Q: What is the target?

A: It is a bacterial anti-sigma factor antagonist, a kind of protein that helps regulate transcription. The designs are minibinders of 68 residues.

Q: The target sequence is: MTKANLVIQSIREVTVVNFEDSSILDTLQIQTIGDALYDLVDNRNCRKLILDFSKVRFLSSSALGMLITLRKKAAAIKGELTICSMRDDLRKVFTISRLDKLFNFYKNEEEALNAFGVIGI

The starting binder is: NNESEEERERRERREWLREMLELFESLKRYYERDLAEGGGGDEEEEEIREIIRDLKEFIAIIKRELRQ

Folding the sequences together gives this model.
């Protein structure tokens, strides 16, 4: 059983998650990632999350389901989930499936942080 | 080693495309069923038809790439 391949850091009250795998296709991998992300919301009260997809090339349908669950969990504690740096072909999957209306997309981490008021910034 | 990474990416992309194809064909069947049941108004039905058109277009693109 492998640990989720994520880099998680805090910037003020915002939690920034970088996915380190280029392919998120395996069922066990997705469960491991999901458990780590759910823990941030369920057990650590992380209310402002940025998911950085800059290294991700492929994202399975199960991974989409995991993101939807994470969004619901964040909403339940009055939190917000944002996505940044997603490739166009992956972004198109969200648009075609009409899932794009559930998420806020930003070009990069700086713009996502800006949306949370963490720029300065 | 260049070749090995390229082979891996091609294999992973094809796996991903097959998963997306299954997802989109399932979604298309769902919306086609919803439209056939006729529970919505004219505006809702037109939105569903747009969704079905988009799904058909993307499905065709995926199938073309998978045949290569």
């Amino acid at each position: 059983m492998t640990k989720a391949n994520l880099v998680i850091q805090s910037i003020r009250e915002v939690t920034v998650v970088n996915f380190e795998d280029s392919s998120i296709l395996d069922t066990l991998q997705i469960q491991t990632i999901g458990d780590a992300l759910y823990d941030l919301v369920d057990n650590r009260n992380c209310r402002k999350l940025i998911l950085d997809f800059s290294k991700v090339r492929f994202l399975s349908s199960s991974a989409l389901g995991m993101l939807i669950t994470l969004r619901k969990k964040a909403a339940a504690i009055k939190g917000e989930l944002t996505i940044c740096s997603m490739r166009d072909d992956l972004r198109k999957v969200f648009t075609i499936s009409r899932l794009d209306k559930l998420f806020n997309f930003y070009k990069n981490e700086e713009e996502a942080l800006n949306a949370f008021g963490v720029i300065g910034i | 080693n260049n070749e090995s990474e390229e082979e891996r990416e091609r294999r992973e992309r094809r796996e991903w495309l097959r998963e997306m194809l299954e997802l989109f064909e399932s979604l298309k069947r769902y919306y086609e069923r919803d439209l056939a049941e006729g529970g919505g108004g004219d505006e809702e039905e037109e939105e569903i038809r747009e969704i079905i058109r988009d799904l058909k277009e993307f499905i065709a693109i995926i199938k073309r790439e998978l045949r290569q």

Where do they meet?

A: The binder's two helices lie against a site made of target loops, carrying Ser23, Leu25, Arg57 to Ser60 and Arg98, and target helices, carrying Ser61, Leu64 and several residues from Asp89 to Leu99. Structures and effects alike are computed, not measured, with each effect resting on how a predicted interface is rated.

Q: The first round makes Glu9→Met + Trp16→Met in the binder's first helix. What happens?

A: The variant comes out far behind in the prediction, with no reliable pose. In the starting design, Glu9 forms a salt bridge with target Arg57, while Trp16 lies against target Leu25, Phe58, Asp89 and Leu90 and hydrogen-bonds to the backbone of Leu59. Methionine offers neither the charge nor the broad ring with its hydrogen-bond donor. Either loss could be responsible, and the starting design remains the working design.

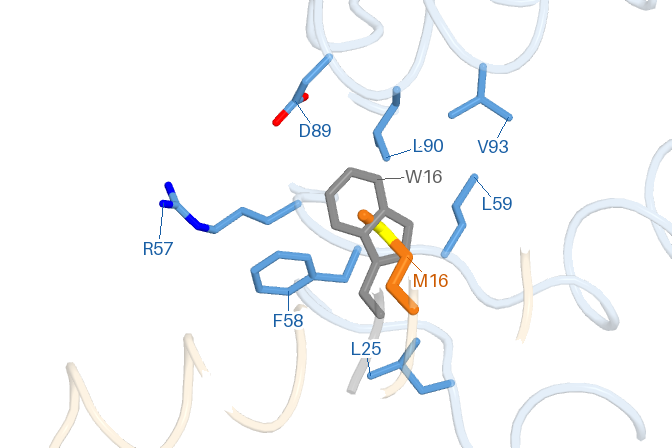
Trp16→Met is shown near target Leu25, Phe58, Leu59, Asp89 and Leu90, with the old side chain gray, the new one orange and target residues blue. These views use one predicted model apiece and draw its polar contacts as dashes; the text counts only contacts that most of the models share.

Q: What about Phe24→Ala, further along that helix?

A: Predicted affinity is lower, and the binder cannot be placed with confidence. Phe24 covers target Val93 and Ile96, a hydrophobic patch that alanine is probably too small to reach. Phenylalanine stays.

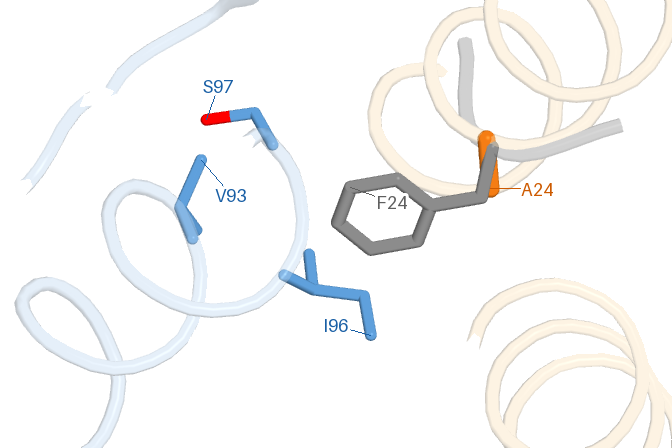
Phe24→Ala is shown with target Val93, Ile96 and Ser97.

Q: How does Leu23→Ser + Glu50→Ala fare, with a substitution in each helix?

A: It falls far behind in the prediction, again without a dependable pose. Leu23 rests against target Ser61, whereas Glu50 only grazes target Arg98. Losing the leucine's bulk is a plausible cause, but the pair cannot be separated, and neither is kept.

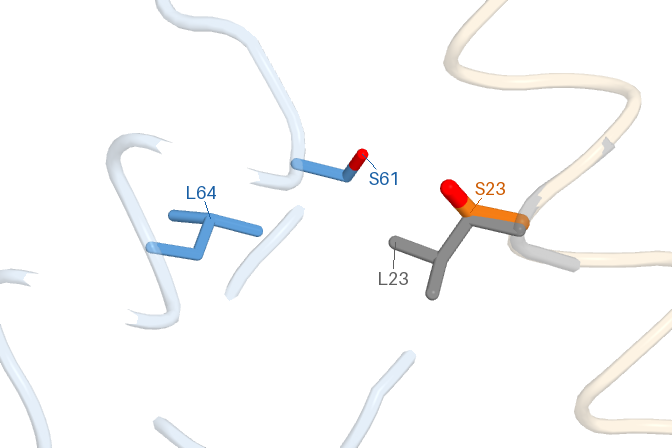
Leu23→Ser is shown near target Ser61 and Leu64, with the variant overlaid on the earlier design's pose.

Q: What does Phe58→Tyr do in the binder's second helix?

A: Predicted affinity is much higher, and this becomes the working design. Both rings lie against target Lys92 and Ile96, so the contacts do not explain the gain. The added hydroxyl may suit a spot where hydrophobic surface meets charged residues, though that is only an inference.

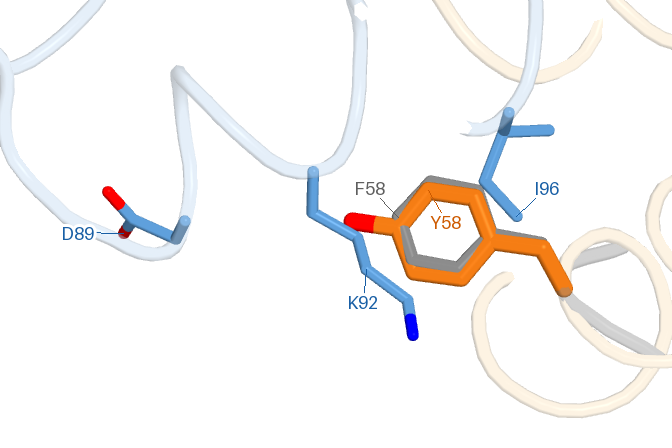
Binder Phe58→Tyr is shown with target Asp89, Lys92 and Ile96.

Q: And Asp54→Ser, a turn earlier on that helix?

A: That comes out far behind the working design in the prediction. Asp54 forms a salt bridge with target Arg98, while the neutral serine has no lasting contact with the target. The bridge from binder Arg13 to target Asp89 also disappears. Aspartate is retained.

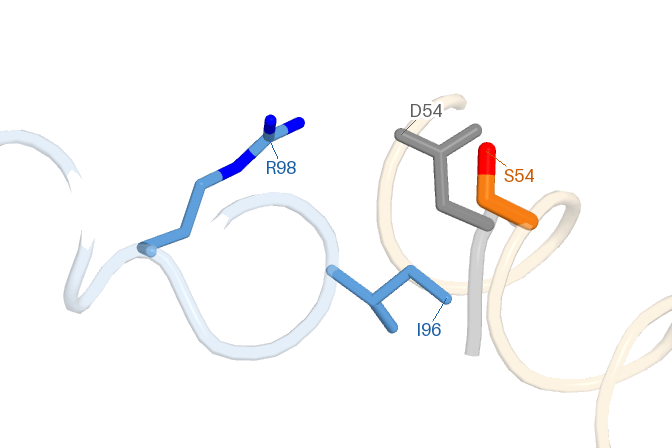
Asp54→Ser is shown with target Ile96 and Arg98.

Q: What comes of Phe24→Arg?

A: Predicted affinity is much lower, and no trustworthy pose emerges. Arginine is large, but it brings a charge to where phenylalanine covers target Val93 and Ile96. Together with the alanine result, this suggests that the position needs both bulk and hydrophobic character, and Phe24 remains.

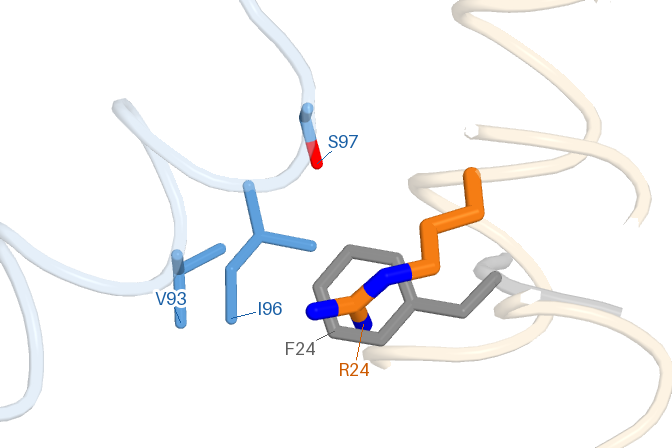
Phe24→Arg is shown with target Val93, Ile96 and Ser97.

Q: How about Asp54→Gln?

A: The prediction puts it far behind, so it is dropped. Glutamine only brushes target Arg98, in place of the aspartate's salt bridge. Since a short and a longer neutral side chain both fare poorly, the negative charge is probably what counts.

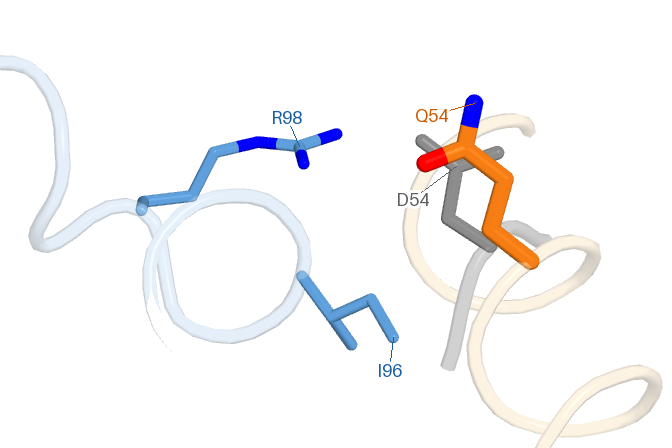
Asp54→Gln is shown with target Ile96 and Arg98.

Q: What is the effect of Glu19→Asp in the first helix?

A: It comes out ahead in the prediction and joins Tyr58 in the working design. Glu19 touches target Ser60 and hydrogen-bonds to the backbone of Ser61. Aspartate keeps these contacts and adds a hydrogen bond to the Ser61 side chain. The shorter arm seems to hold the same charge in a better place for this serine.

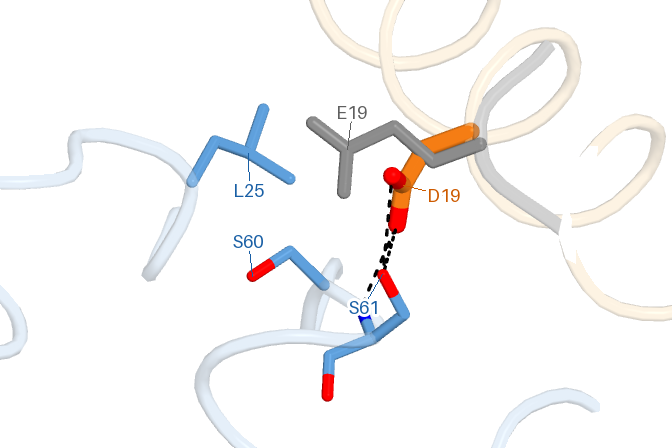
Glu19→Asp is shown with target Leu25, Ser60 and Ser61.

Q: What happens with Ile61→Glu in the second helix?

A: Predicted affinity is about the same, and the substitution is not adopted. Binder Ile61 has no consistent target contact, while glutamate gains a salt bridge with target Lys92. An exposed charge pair may do little more than repay the cost of shedding water.

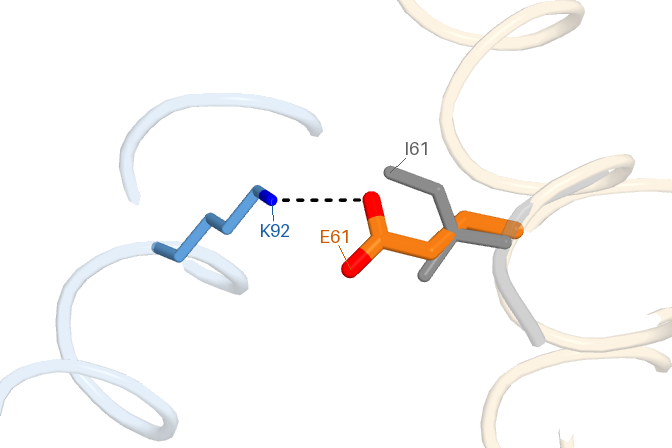
Binder Ile61→Glu is shown with target Lys92.

Q: And Glu12→Leu in the first helix?

A: It finishes level in the prediction, so Glu12 stays. The glutamate hydrogen-bonds to target Ser23 and lies against target Leu25 and Phe58. Leucine gives up the bond but keeps the packing, suggesting that the bond is dispensable or that a more hydrophobic side chain makes up for it.

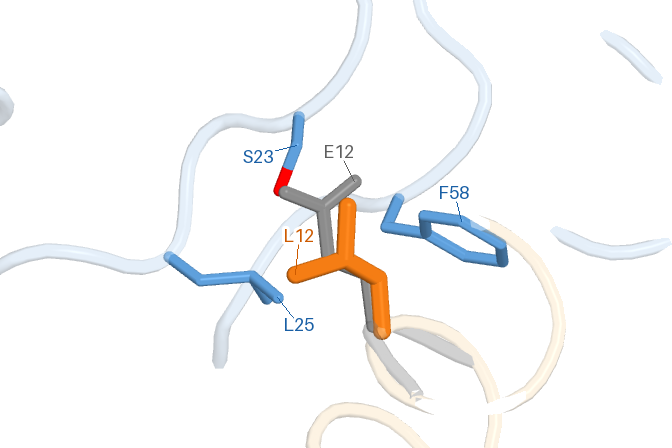
Glu12→Leu is shown with target Ser23, Leu25 and Phe58.

Q: What does Glu47→Tyr do in the second helix?

A: Predicted affinity hardly moves. Glu47 makes no regular contact with the target, and tyrosine merely skims target Arg98 and Lys101, probably too lightly to matter. The working design is unchanged.

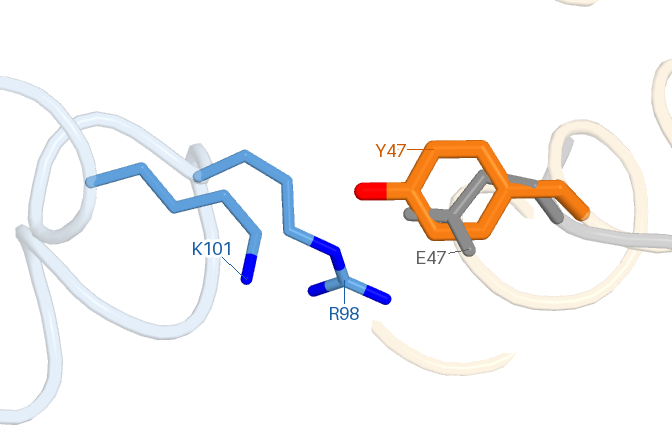
Glu47→Tyr is shown with target Arg98 and Lys101.

Q: How does Glu12→Asn + Glu47→Asp compare?

A: The pair is about even with the working design in the prediction and is not kept. Asparagine preserves the hydrogen bond to target Ser23 and the packing against Leu25 and Phe58, so those contacts do not appear to need a charge. Asp47, like the glutamate, stays clear of the target.

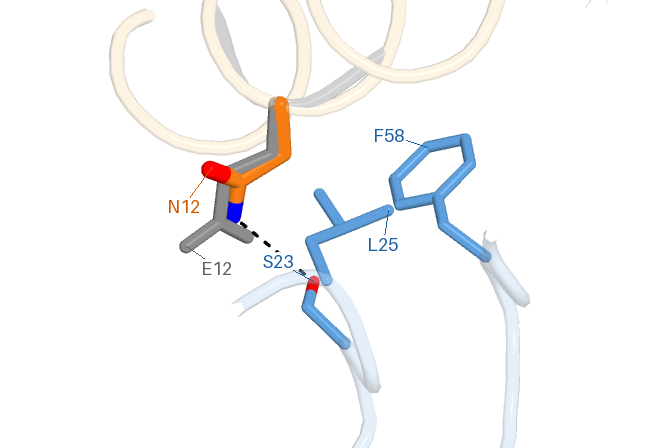
Glu12→Asn is shown with target Ser23, Leu25 and Phe58.

Q: What about Glu47→Arg?

A: It comes out neither ahead nor behind in the prediction. Neither side chain holds a contact with the target, which likely explains why even reversing the charge is tolerated. Glu47 remains.

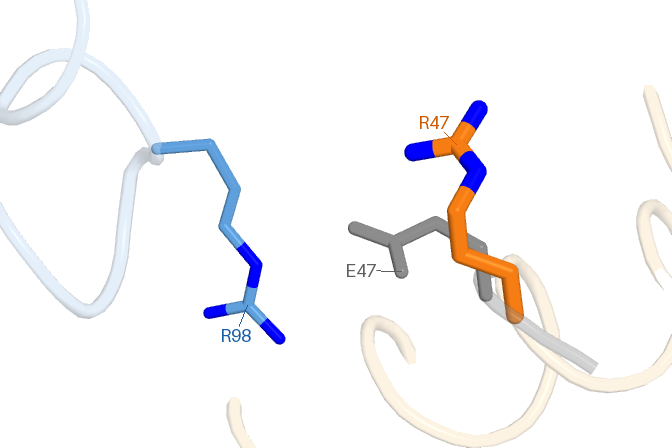
Glu47→Arg is shown with target Arg98.

Q: And Glu5→Pro, near the binder's amino terminus?

A: Predicted affinity is essentially unchanged, and proline is not carried forward. Neither residue engages the target. Proline disrupts the middle of a helix but is often accepted near its beginning, which may be the case here.

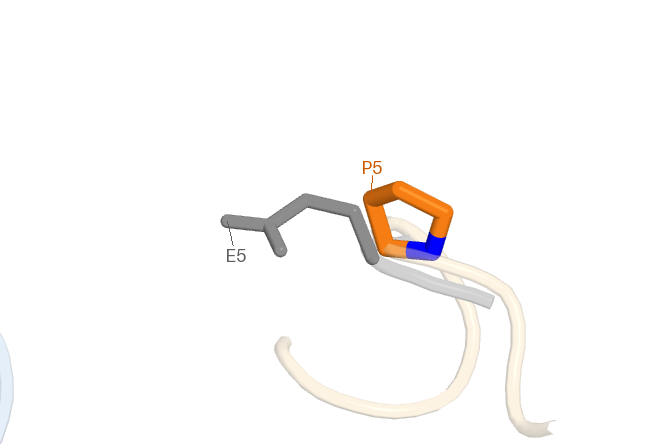
Glu5→Pro is shown, with no target residue near enough to draw.

Q: What results from Leu23→Phe + Leu55→Ser, one in each helix?

A: Predicted affinity is higher, and both enter the working design. Where Leu23 meets only target Ser61, phenylalanine also reaches Leu64 and Ser97, and neighbouring binder Phe24 now touches Ser97 too. Ser55 keeps just a trace of the leucine's contact with target Ile96, and binder Arg13 loses its salt bridge with target Asp89. The larger ring may fill space that outweighs these losses, but neither substitution is tested alone, so the credit belongs to the pair.

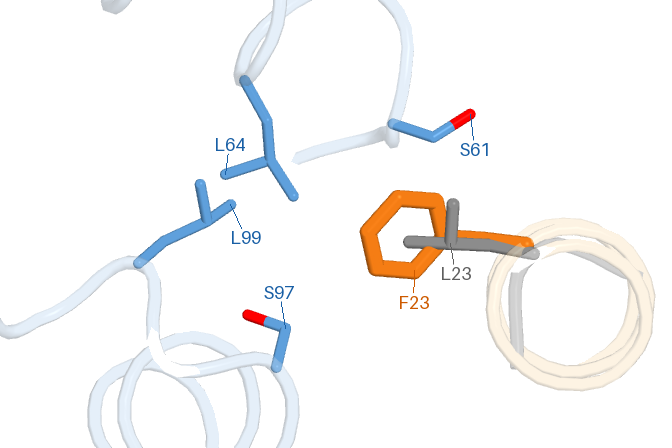
Leu23→Phe is shown with target Ser61, Leu64, Ser97 and Leu99.

Q: What does Leu27→Phe do, a turn further along the first helix?

A: The prediction shows little difference, so Leu27 stays. Either side chain rests on target Ser97. Binder Tyr58 gains contact with target Val93 while binder Phe23 loses target Leu64, so the extra bulk seems to rearrange the packing without improving it.

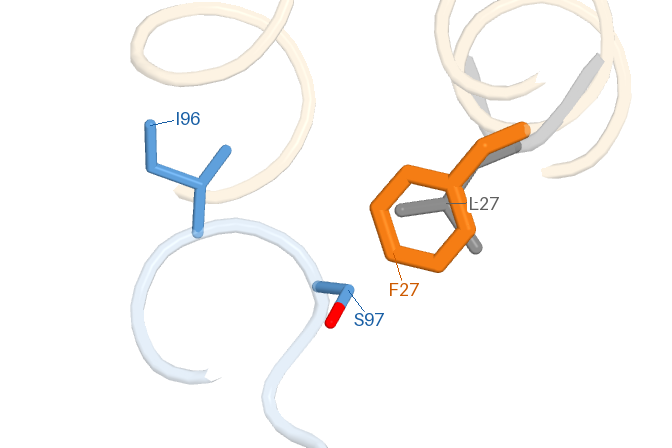
Leu27→Phe is shown with target Ile96 and Ser97.

Q: How does Glu12→Leu fare in the present working design?

A: It is again level in the prediction and is left out. This time leucine touches only target Phe58, giving up Leu25 as well as the hydrogen bond to Ser23. Binder Arg13 regains its salt bridge with target Asp89, with no net predicted benefit.

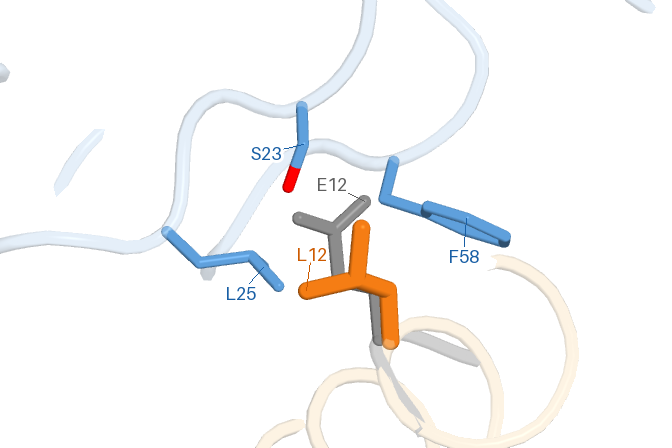
Glu12→Leu is shown beside target Ser23, Leu25 and Phe58.

Q: And Glu6→Ser + Glu12→Leu, both in the first helix?

A: Predicted affinity stays about where it is, and neither is adopted. Binder position 6 has no stable target contact as glutamate or serine. Leu12 again touches only target Phe58 and the Arg13 bridge returns, so the serine appears to add nothing.

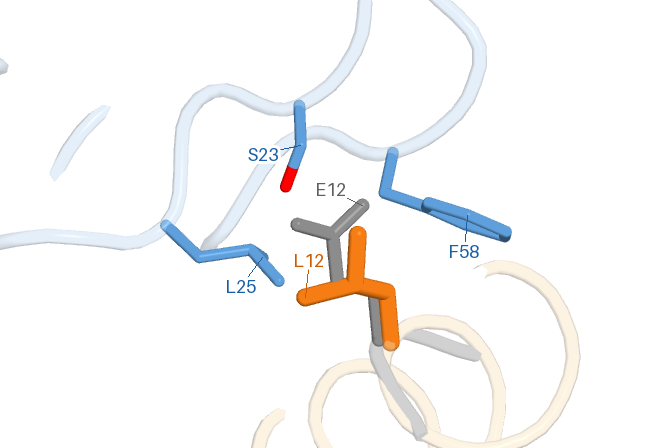
Glu12→Leu, from the variant also carrying Glu6→Ser, is shown with target Ser23, Leu25 and Phe58.

Q: Which design is best overall?

A: The one carrying Glu19→Asp + Leu23→Phe + Leu55→Ser + Phe58→Tyr. It comes out far ahead of the starting design in the prediction, and its interface is modelled with confidence.

Its sequence is: NNESEEERERRERREWLRDMLEFFESLKRYYERDLAEGGGGDEEEEEIREIIRDSKEYIAIIKRELRQ

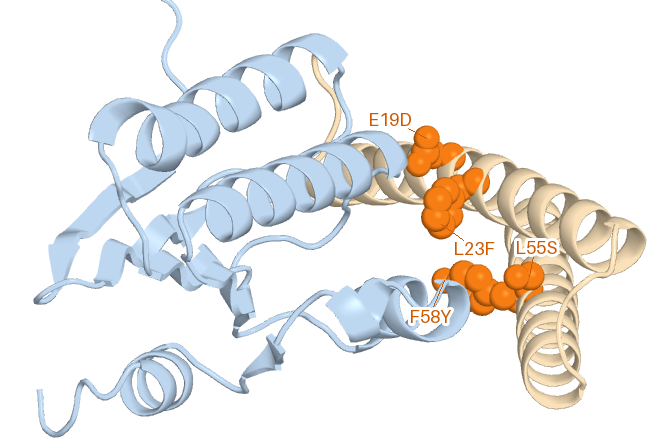
The final complex is shown with the target pale blue, the binder pale orange and the side chains that differ from the start as orange spheres.

Q: What does this target want from a binder?

A: The predictions favor aromatic side chains against the target's helices: binder Phe24 over Val93 and Ile96, and binder Tyr58 against Lys92 and Ile96. Binder Phe23, reaching target Ser61, Leu64 and Ser97, is favored together with Ser55. They also favor well-placed carboxylates, with binder Asp54 pairing with target Arg98 and binder Asp19 hydrogen-bonding to target Ser61. Binder Trp16 and Glu9, which engage the target loop from Arg57 to Leu59, are best kept, although their evidence is shared.

The predictions argue against a small or charged residue at binder position 24, a neutral one at 54, and shrinking 23 and 50 together. The substitutions tried at binder positions 5, 6, 12, 27, 47 and 61 make little predicted difference, even when one adds a salt bridge.